Engineer: The target is a DNA-binding MarR family transcriptional regulator from Prosthecobacter, possibly a single domain of it: MNLQIEIIRILREAVGHPLLLSVLRAQVDVRVRPRPLKAVVDDALSNLSAKGYIIESPNELDDADPYYQLDEKGEAFAAKQRL

The starting nanobody, numbered sequentially along the chain: EVQLQASGGGFVQPGGSLRLSCAASGYTISIGRMGWFRQAPGKEREFVSAIIYSVRVTTYYADSVKGRFTISRDNSKNTVYLQMNSLRAEDTATYYCAPVFIEDDEVVPSSENYWGQGTQVTVSS

Predicted complex (target, then binder):
């Protein structure tokens, strides 16, 4: 399953703009087949975050809907894979 | 120019408490993964605590500080805190904060370029 690669691709396509978690989830639901369970998506987000591929930042309008963007390792991976 | 500034150190008696703050200057550093490290004179820098935000919040502590120290983040202030209770003489050190990530099940600083001057904690009777 290439769920983690698709998450990186979605964030790369945002051209360095952070995406709301709600937007990121919607994009995963559109692009990934079979559609992944929420728990599987959450595990992927947590793993990518912990390992330095993506990074969370607060959303002052809604604590439950933070922003995500590629971090240094995610940018390097996306560039190397020509995403 | 972006730099992490650790503050809140001081002199305290054994059993006392201090709260350290780590604030990012500028808007380019996310506090989504932050850690505390400390260094006593003549010793190597050692890991103290880390907090990682994702869809879940995960905290990490060195064994020597578990149950005494608590790491937290204030979402509104771009600031991470280390609450240090039940302080002991062996906690005496300069404390530094830095961005981190997990590599091989260890908390690793993302870059040595983020270390500032640190904040001194001295625990003495």
């Amino acid at each position: 399953m290439n769920l983690q690669i698709e998450i990186i691709r979605i964030l790369r396509e945002a051209v360095g703009h952070p995406l709301l978690l709600s937007v990121l989830r919607a994009q995963v639901d559109v692009r990934v087949r079979p559609r992944p369970l929420k728990a599987v998506v959450d595990d992927a987000l947590s793993n990518l975050s912990a390992k330095g591929y993506i990074i969370e930042s607060p959303n002052e309008l809604d604590d439950a809907d933070p922003y995500y963007q590629l971090d240094e390792k995610g940018e390097a991976f996306a560039a190397k894979q020509r995403l | 120019e972006v730099q992490l500034q650790a503050s809140g150190g001081g002199f305290v008696q054994p059993g006392g408490s201090l709260r350290l703050s780590c604030a990012a200057s500028g808007y380019t550093i996310s506090i989504g993964r932050m850690g505390w490290f400390r260094q006593a004179p003549g010793k190597e820098r050692e890991f103290v605590s880390a907090i990682i935000y994702s869809v879940r919040v995960t905290t990490y502590y060195a064994d020597s500080v578990k149950g005494r120290f608590t790491i937290s983040r204030d979402n509104s202030k771009n600031t991470v805190y280390l609450q240090m209770n039940s302080l002991r003489a062996e906690d005496t050190a300069t404390y530094y904060c830095a961005p981190v990530f997990i590599e091989d099940d260890e908390v690793v600083p993302s870059s040595e370029n983020y270390w500032g001057q640190g904040t001194q904690v001295t625990v003495s009777s």

Analyst: All structures and binding outcomes here are computed predictions, not measurements.

Engineer: The first round makes R33Y and R56N in the binder. What do those arginines touch?

Analyst: Arg33 in CDR1 forms a salt bridge with target Asp71, hydrogen-bonds to the backbone of Ser49 and Ile54, and rests against Ala50 and Ile55. Arg56 in CDR2 pairs with target Asp43 and hydrogen-bonds to Ser46. The variant is a far poorer predicted binder, with no reliable pose. Removing both positive charges probably strands the aspartates.

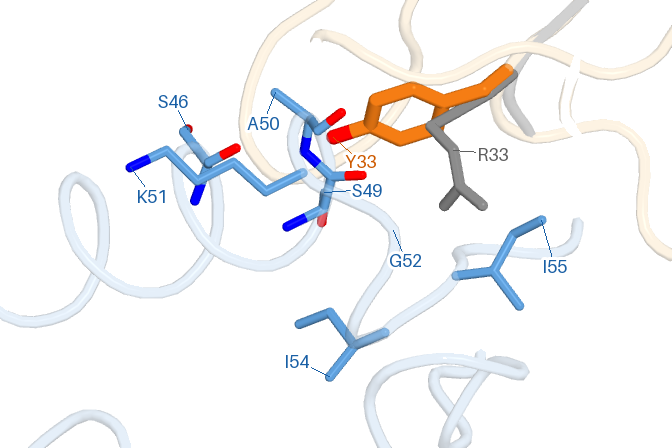
R33Y, overlaid on the earlier pose near target Ser49, Ala50 and Ile55, with the old side chain gray, the new orange and the target blue. Throughout, dashed lines are the polar contacts of just the one model drawn; only those that persist from model to model count as bonds in the text.

Engineer: What about S30V with S54L?

Analyst: Binder Ser30 touches target Ile55 and hydrogen-bonds to the Glu56 backbone. Binder Ser54 bonds to target Ser46 and, through its backbone, Tyr68. The pair is predicted to impair binding severely, leaving the placement uncertain. Leucine may crowd this CDR2 site.

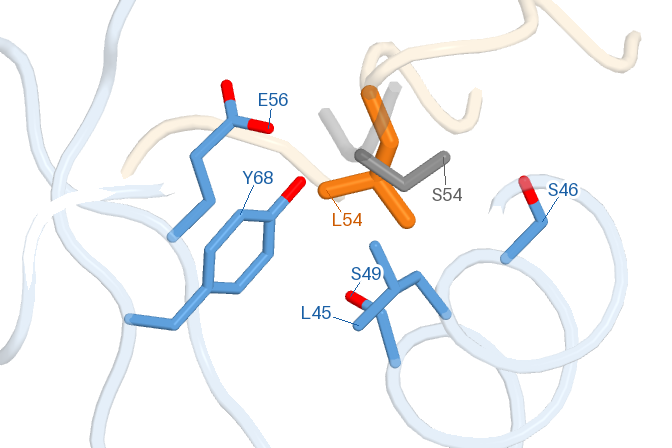
S54L near target Ser46, Ser49 and Tyr68.

Engineer: And G32A with F101M?

Analyst: Binder Gly32 grazes target Ile55 and Glu56, while Phe101 in CDR3 lies against target Lys51. These mutations are predicted to be harmless but bring no gain, so the starting design remains the running best. Alanine packs against Ile55 and Glu56, and methionine shifts to target Lys73. Some packing by binder Arg33, Tyr53 and Ser54 disappears, perhaps offsetting the additions.

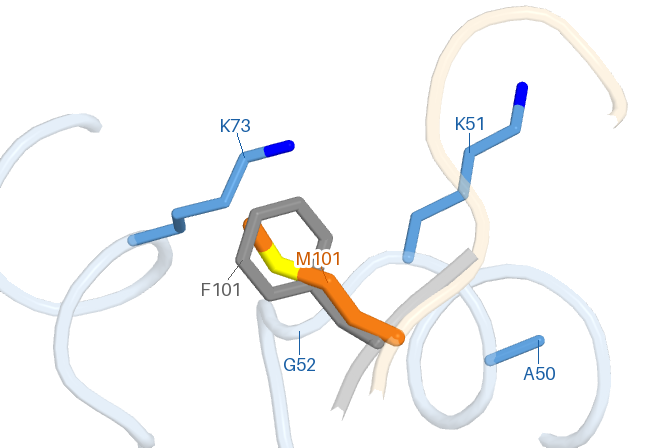
F101M near target Lys51 and Lys73.

Engineer: How do V55L and F101A fare?

Analyst: Binder Val55 nestles against target Leu21, Asp42 and Leu45, its backbone bonded to Tyr68; Phe101 covers target Lys51. The result is greatly inferior by the score and has no convincing pose. Leucine may fit valine's niche badly, while alanine gives up the ring's surface.

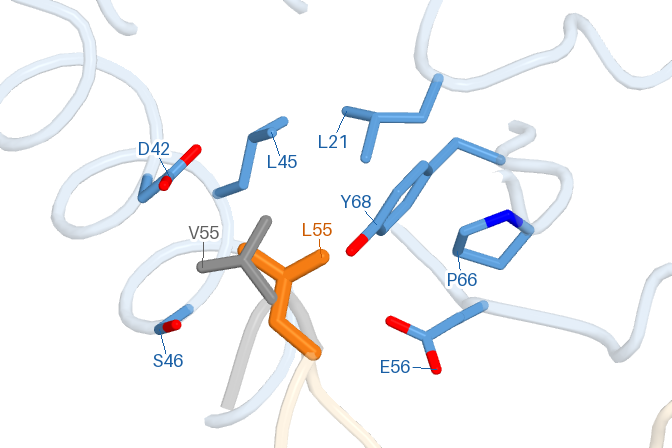
V55L near target Leu21, Asp42, Leu45 and Tyr68.

Engineer: What happens with G32Y and I102V?

Analyst: Binder Gly32 makes only glancing contact, whereas Ile102 touches target Ala50 and shares a backbone hydrogen bond with it. Together they are predicted to be very harmful. Valine keeps both contacts and tyrosine reaches target Glu56 and Pro58, but binder Ser54 loses its bond to Tyr68. The ring may push the loops out of position.

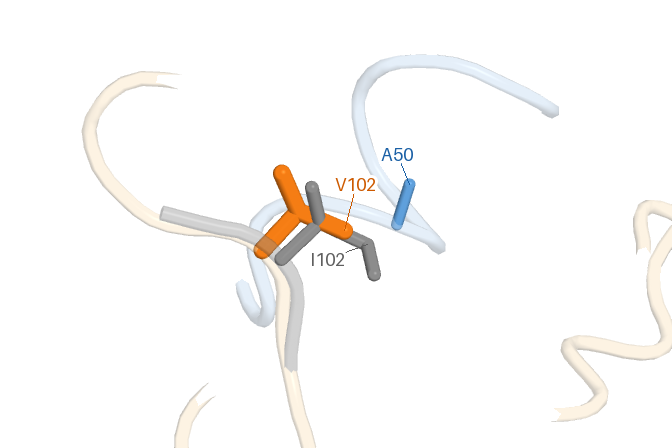
I102V beside target Ala50.

Engineer: Suppose R56N comes with I102F?

Analyst: Binder Arg56 holds target Asp43 and Ser46, and Ile102 holds target Ala50. This makes a much poorer predicted binder, without a dependable pose. Asparagine is short and neutral, so the missing salt bridge is a plausible cause, though the added ring could also contribute.

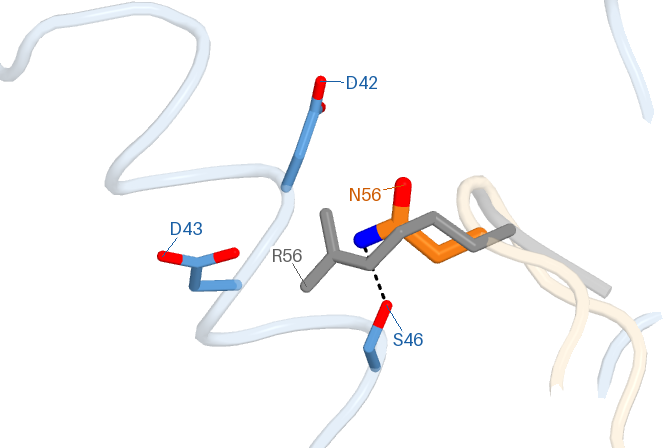
R56N near target Asp42, Asp43 and Ser46.

Engineer: What do Y53L and V55H do?

Analyst: Binder Tyr53 leans on target Glu56, and Val55 occupies the niche by target Leu21 and Leu45. Predicted binding is badly impaired, and no clear pose emerges. A larger, polar histidine may suit those leucines poorly, but the loss of tyrosine cannot be judged separately.

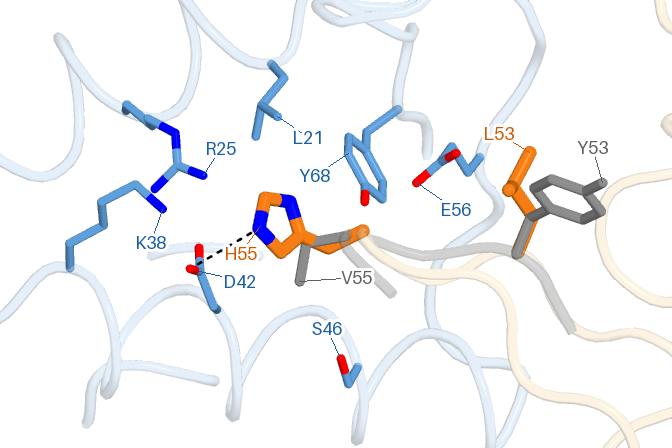
V55H and Y53L near target Leu21, Asp42, Glu56 and Tyr68.

Engineer: And V55A with R56P?

Analyst: These binder neighbors supply the packing on target Leu21 and Leu45 and the salt bridge to Asp43. By the score, the variant is far inferior. Both new residues merely brush the target, and binder Ser54 loses its Tyr68 bond. Alanine probably underfills the niche, while proline removes the charge and constrains the loop.

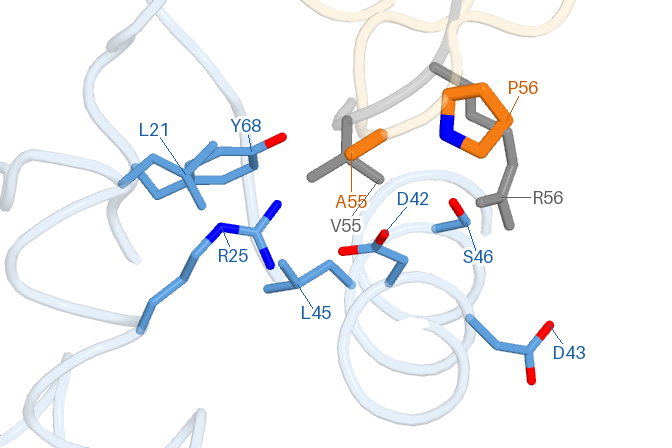
V55A and R56P near target Asp42, Asp43, Leu45 and Ser46.

Engineer: How about S54A with V55K?

Analyst: Binder Ser54 bonds to target Ser46 and Tyr68; Val55 touches target Leu21, Asp42 and Leu45. The combination is predicted to do considerable harm. Lysine keeps that packing but brings its charge close to target Arg25, which likely repels it. Alanine still touches Ser46, but both positions lose their Tyr68 bonds.

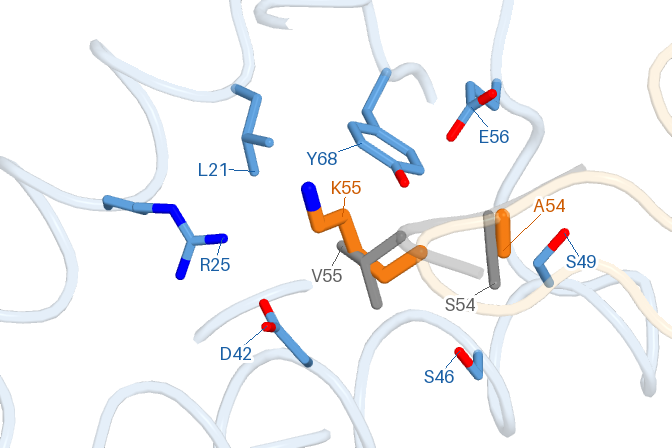
V55K and S54A near target Arg25, Asp42, Ser46 and Tyr68.

Engineer: Where do S30A and R33L lead?

Analyst: Binder Ser30 contacts target Ile55 and Glu56, and Arg33 links target Asp71 with the Ser49 and Ile54 backbone. The outcome is a much poorer predicted binder that lacks a credible pose. Leucine can pack, but cannot replace arginine's charge or side-chain hydrogen bonds, a likely reason.

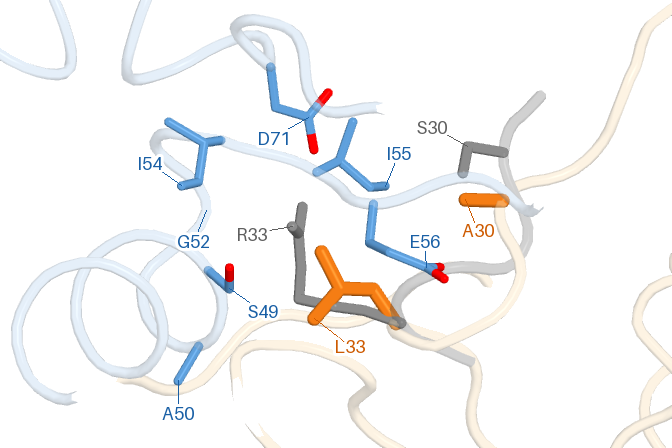
R33L and S30A, overlaid on the earlier pose near target Ser49, Ile55 and Asp71.

Engineer: What of S30G with V55N?

Analyst: Binder Ser30 sits on target Ile55, and Val55 against target Leu21, Asp42 and Leu45. These mutations are predicted to impair binding sharply. Glycine hardly reaches the target. Asparagine keeps Asp42 and the Tyr68 backbone bond but loses both leucines, suggesting that this site prefers a nonpolar side chain.

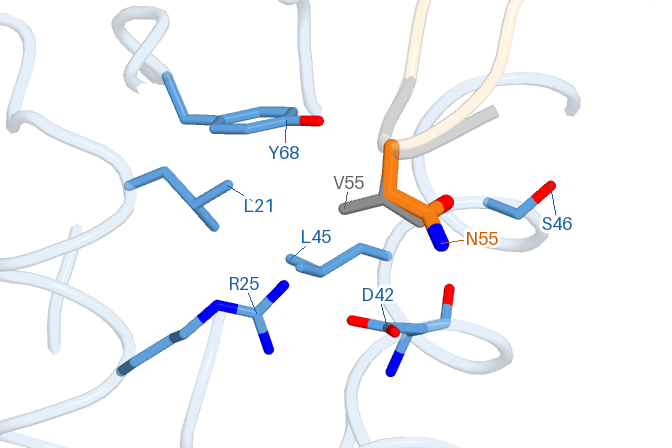
V55N near target Leu21, Asp42, Leu45 and Tyr68.

Engineer: And S30R with S54G?

Analyst: Binder Ser30 engages target Ile55 and the Glu56 backbone; Ser54 engages target Ser46 and Tyr68. This is a better predicted binder and becomes the running best. Arg30 lies along target Ile55 and Gln69 and forms a salt bridge with Asp71. Gly54 retains the Tyr68 bond, and binder Tyr53 gains a backbone bond to target Ser49, although Arg56 releases Ser46. Glycine may let CDR2 settle closer, but either mutation could drive the gain.

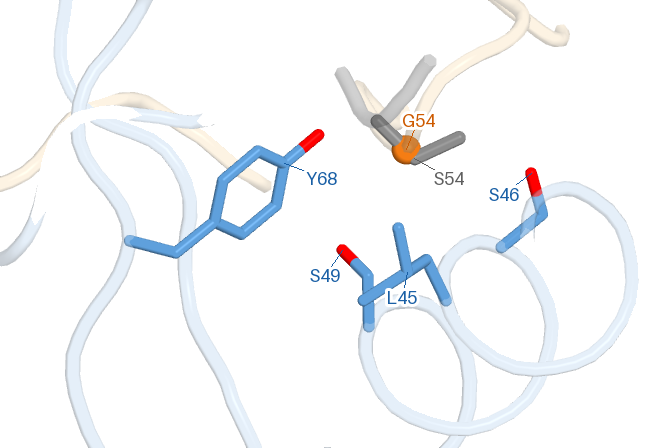
S54G near target Ser46, Ser49 and Tyr68.

Engineer: On that design, what do V55L and F101I do?

Analyst: Binder Val55 now touches target Asp42 and Leu45, with backbone bonds to Ser46 and Tyr68. Phe101 still meets target Lys51. The variant is far inferior to the running best by the score. Isoleucine keeps Lys51, and binder Glu103 gains a salt bridge to target Lys73. Leucine reaches Leu21, but its backbone bonds vanish, as does binder Arg56's pairing with Asp43. The extra bulk may displace CDR2.

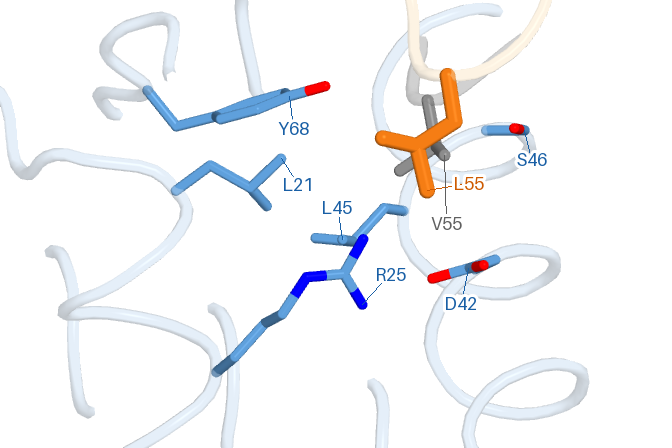
V55L near target Leu21, Asp42, Leu45 and Tyr68.

Engineer: How do R30K and F101W compare?

Analyst: Binder Arg30 contacts target Ile55, Gln69 and Asp71, while Phe101 reaches only target Lys51. The pair is predicted to be helpful, giving a new running best. Tryptophan spreads over target Lys51, Gly52, Glu72 and Lys73, and binder Glu103 pairs with Lys73. Lys30 keeps only Ile55, so the broader ring is the likelier source of the gain, though it is not isolated.

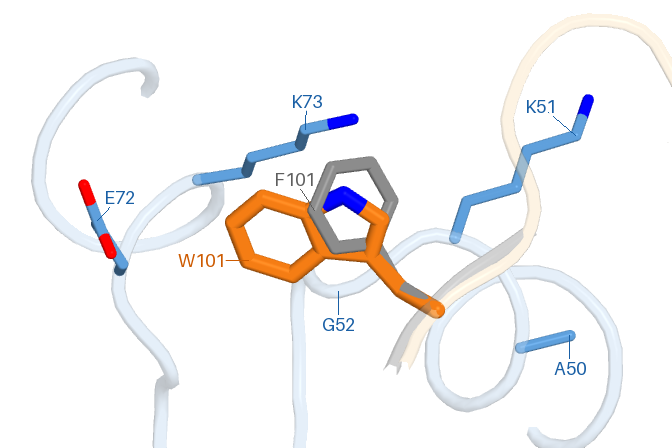
F101W near target Lys51, Gly52, Glu72 and Lys73.

Engineer: From there, what about G54D with W101F?

Analyst: Binder Gly54 bonds through its backbone to target Tyr68, and Trp101 spans the patch from target Lys51 to Lys73. Predicted binding is greatly impaired. Aspartate contacts target Ser46 and Ser49 but forfeits the Tyr68 bond. Phenylalanine touches only Lys51, and binder Glu103 loses its salt bridge. Both changes probably contribute.

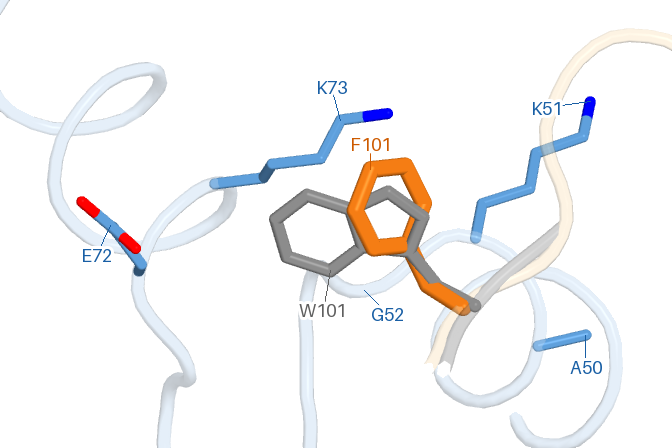
W101F near target Lys51, Gly52, Glu72 and Lys73.

Engineer: And R33Y with I52F?

Analyst: Binder Arg33 still ties together target Ser49, Ile54 and Asp71, and both it and binder Ile52 touch target Ala50. The mutations are predicted to be highly harmful, with the pose unresolved. Two rings may crowd Ala50, and tyrosine cannot form the salt bridge.

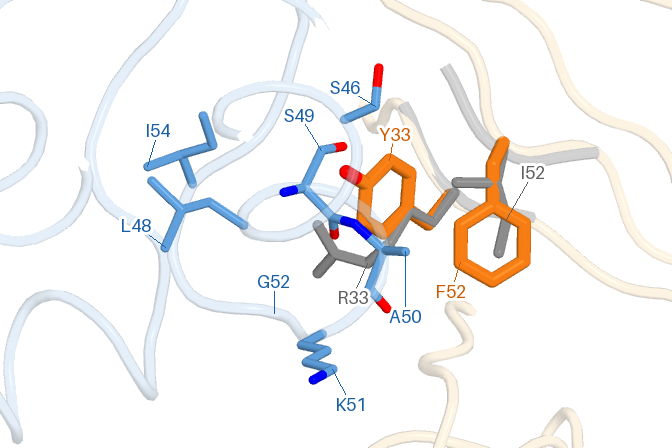
R33Y and I52F, overlaid on the earlier pose near target Ser49, Ala50 and Ile54.

Engineer: What if R33Y accompanies I102K?

Analyst: Binder Arg33 carries the Asp71 salt bridge, and Ile102 packs and bonds at target Ala50. This too is a far poorer predicted binder with no trustworthy pose. Losing arginine's polar network is the recurring suspect, though lysine may also be unwelcome beside a nonpolar alanine.

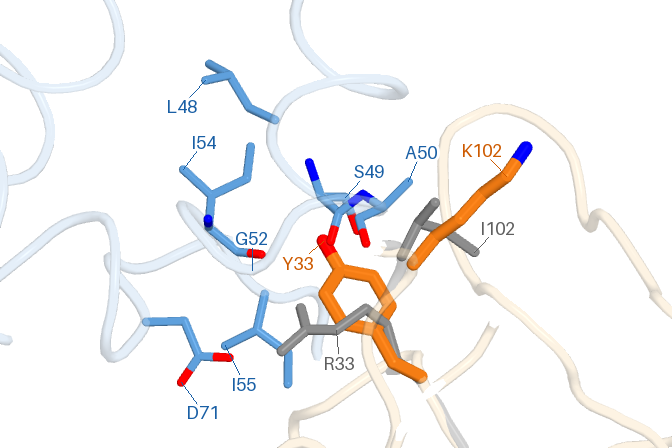
R33Y and I102K, overlaid on the earlier pose near target Ala50, Ile54 and Asp71.

Engineer: How does K30E with G54D do?

Analyst: Binder Lys30 rests on target Ile55, and Gly54 bonds to target Tyr68. The score rates the variant as far inferior, and its placement is uncertain. Glutamate may be repelled by target Glu56 and Asp71, while aspartate could disturb the Tyr68 bond again.

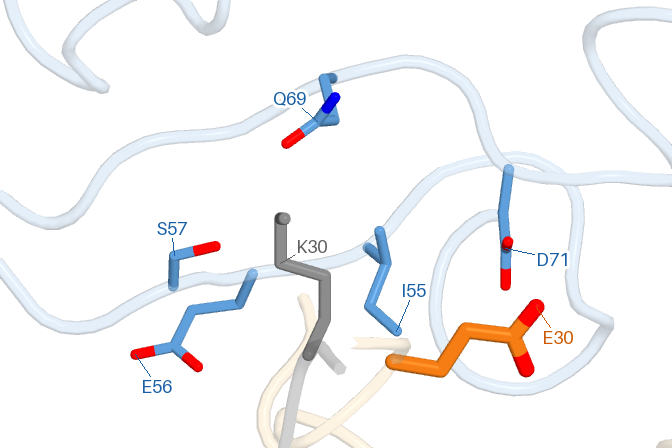
K30E, overlaid on the earlier pose near target Ile55, Glu56 and Asp71.

Engineer: Which design comes out best overall?

Analyst: The one carrying S30K, S54G and F101W, a better predicted binder than the start, with a confidently modelled interface: EVQLQASGGGFVQPGGSLRLSCAASGYTIKIGRMGWFRQAPGKEREFVSAIIYGVRVTTYYADSVKGRFTISRDNSKNTVYLQMNSLRAEDTATYYCAPVWIEDDEVVPSSENYWGQGTQVTVSS

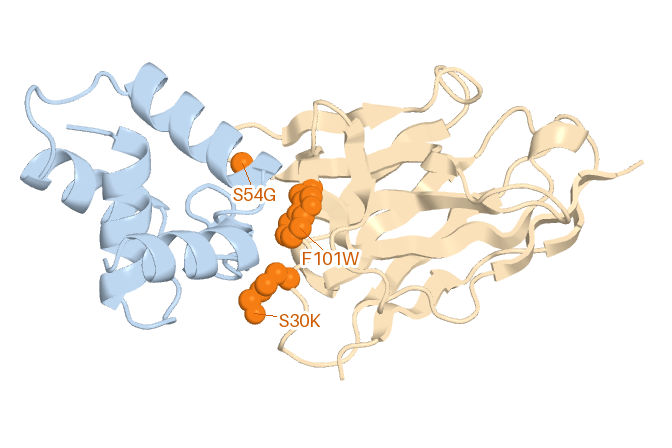
The final complex, with the target pale blue, the binder pale orange and the side chains that differ from the start as orange spheres.

Engineer: So what does this target want from a binder?

Analyst: The predictions favor arginines at binder positions 33 and 56, facing target Asp71 and Asp43. In CDR2 they favor glycine at 54 and a compact, nonpolar valine at 55, both bonding through their backbones to target Tyr68. In CDR3, tryptophan at 101 covers the patch around target Lys51 and Lys73, Glu103 pairs with Lys73, and Ile102 joins binder Ile52 on target Ala50. Position 30 appears to suit a long, positive side chain over target Ile55. Binder Tyr53 and framework Arg73 support the interface at target Glu56, as does framework Asn75 at Pro58.

The predictions disfavor removing the arginines at 33 or 56, replacing Val55, adding bulk at 54 or a ring at 32, and placing acids at 30 or 54. Because every mutation comes paired with another, these single-position preferences remain inferences.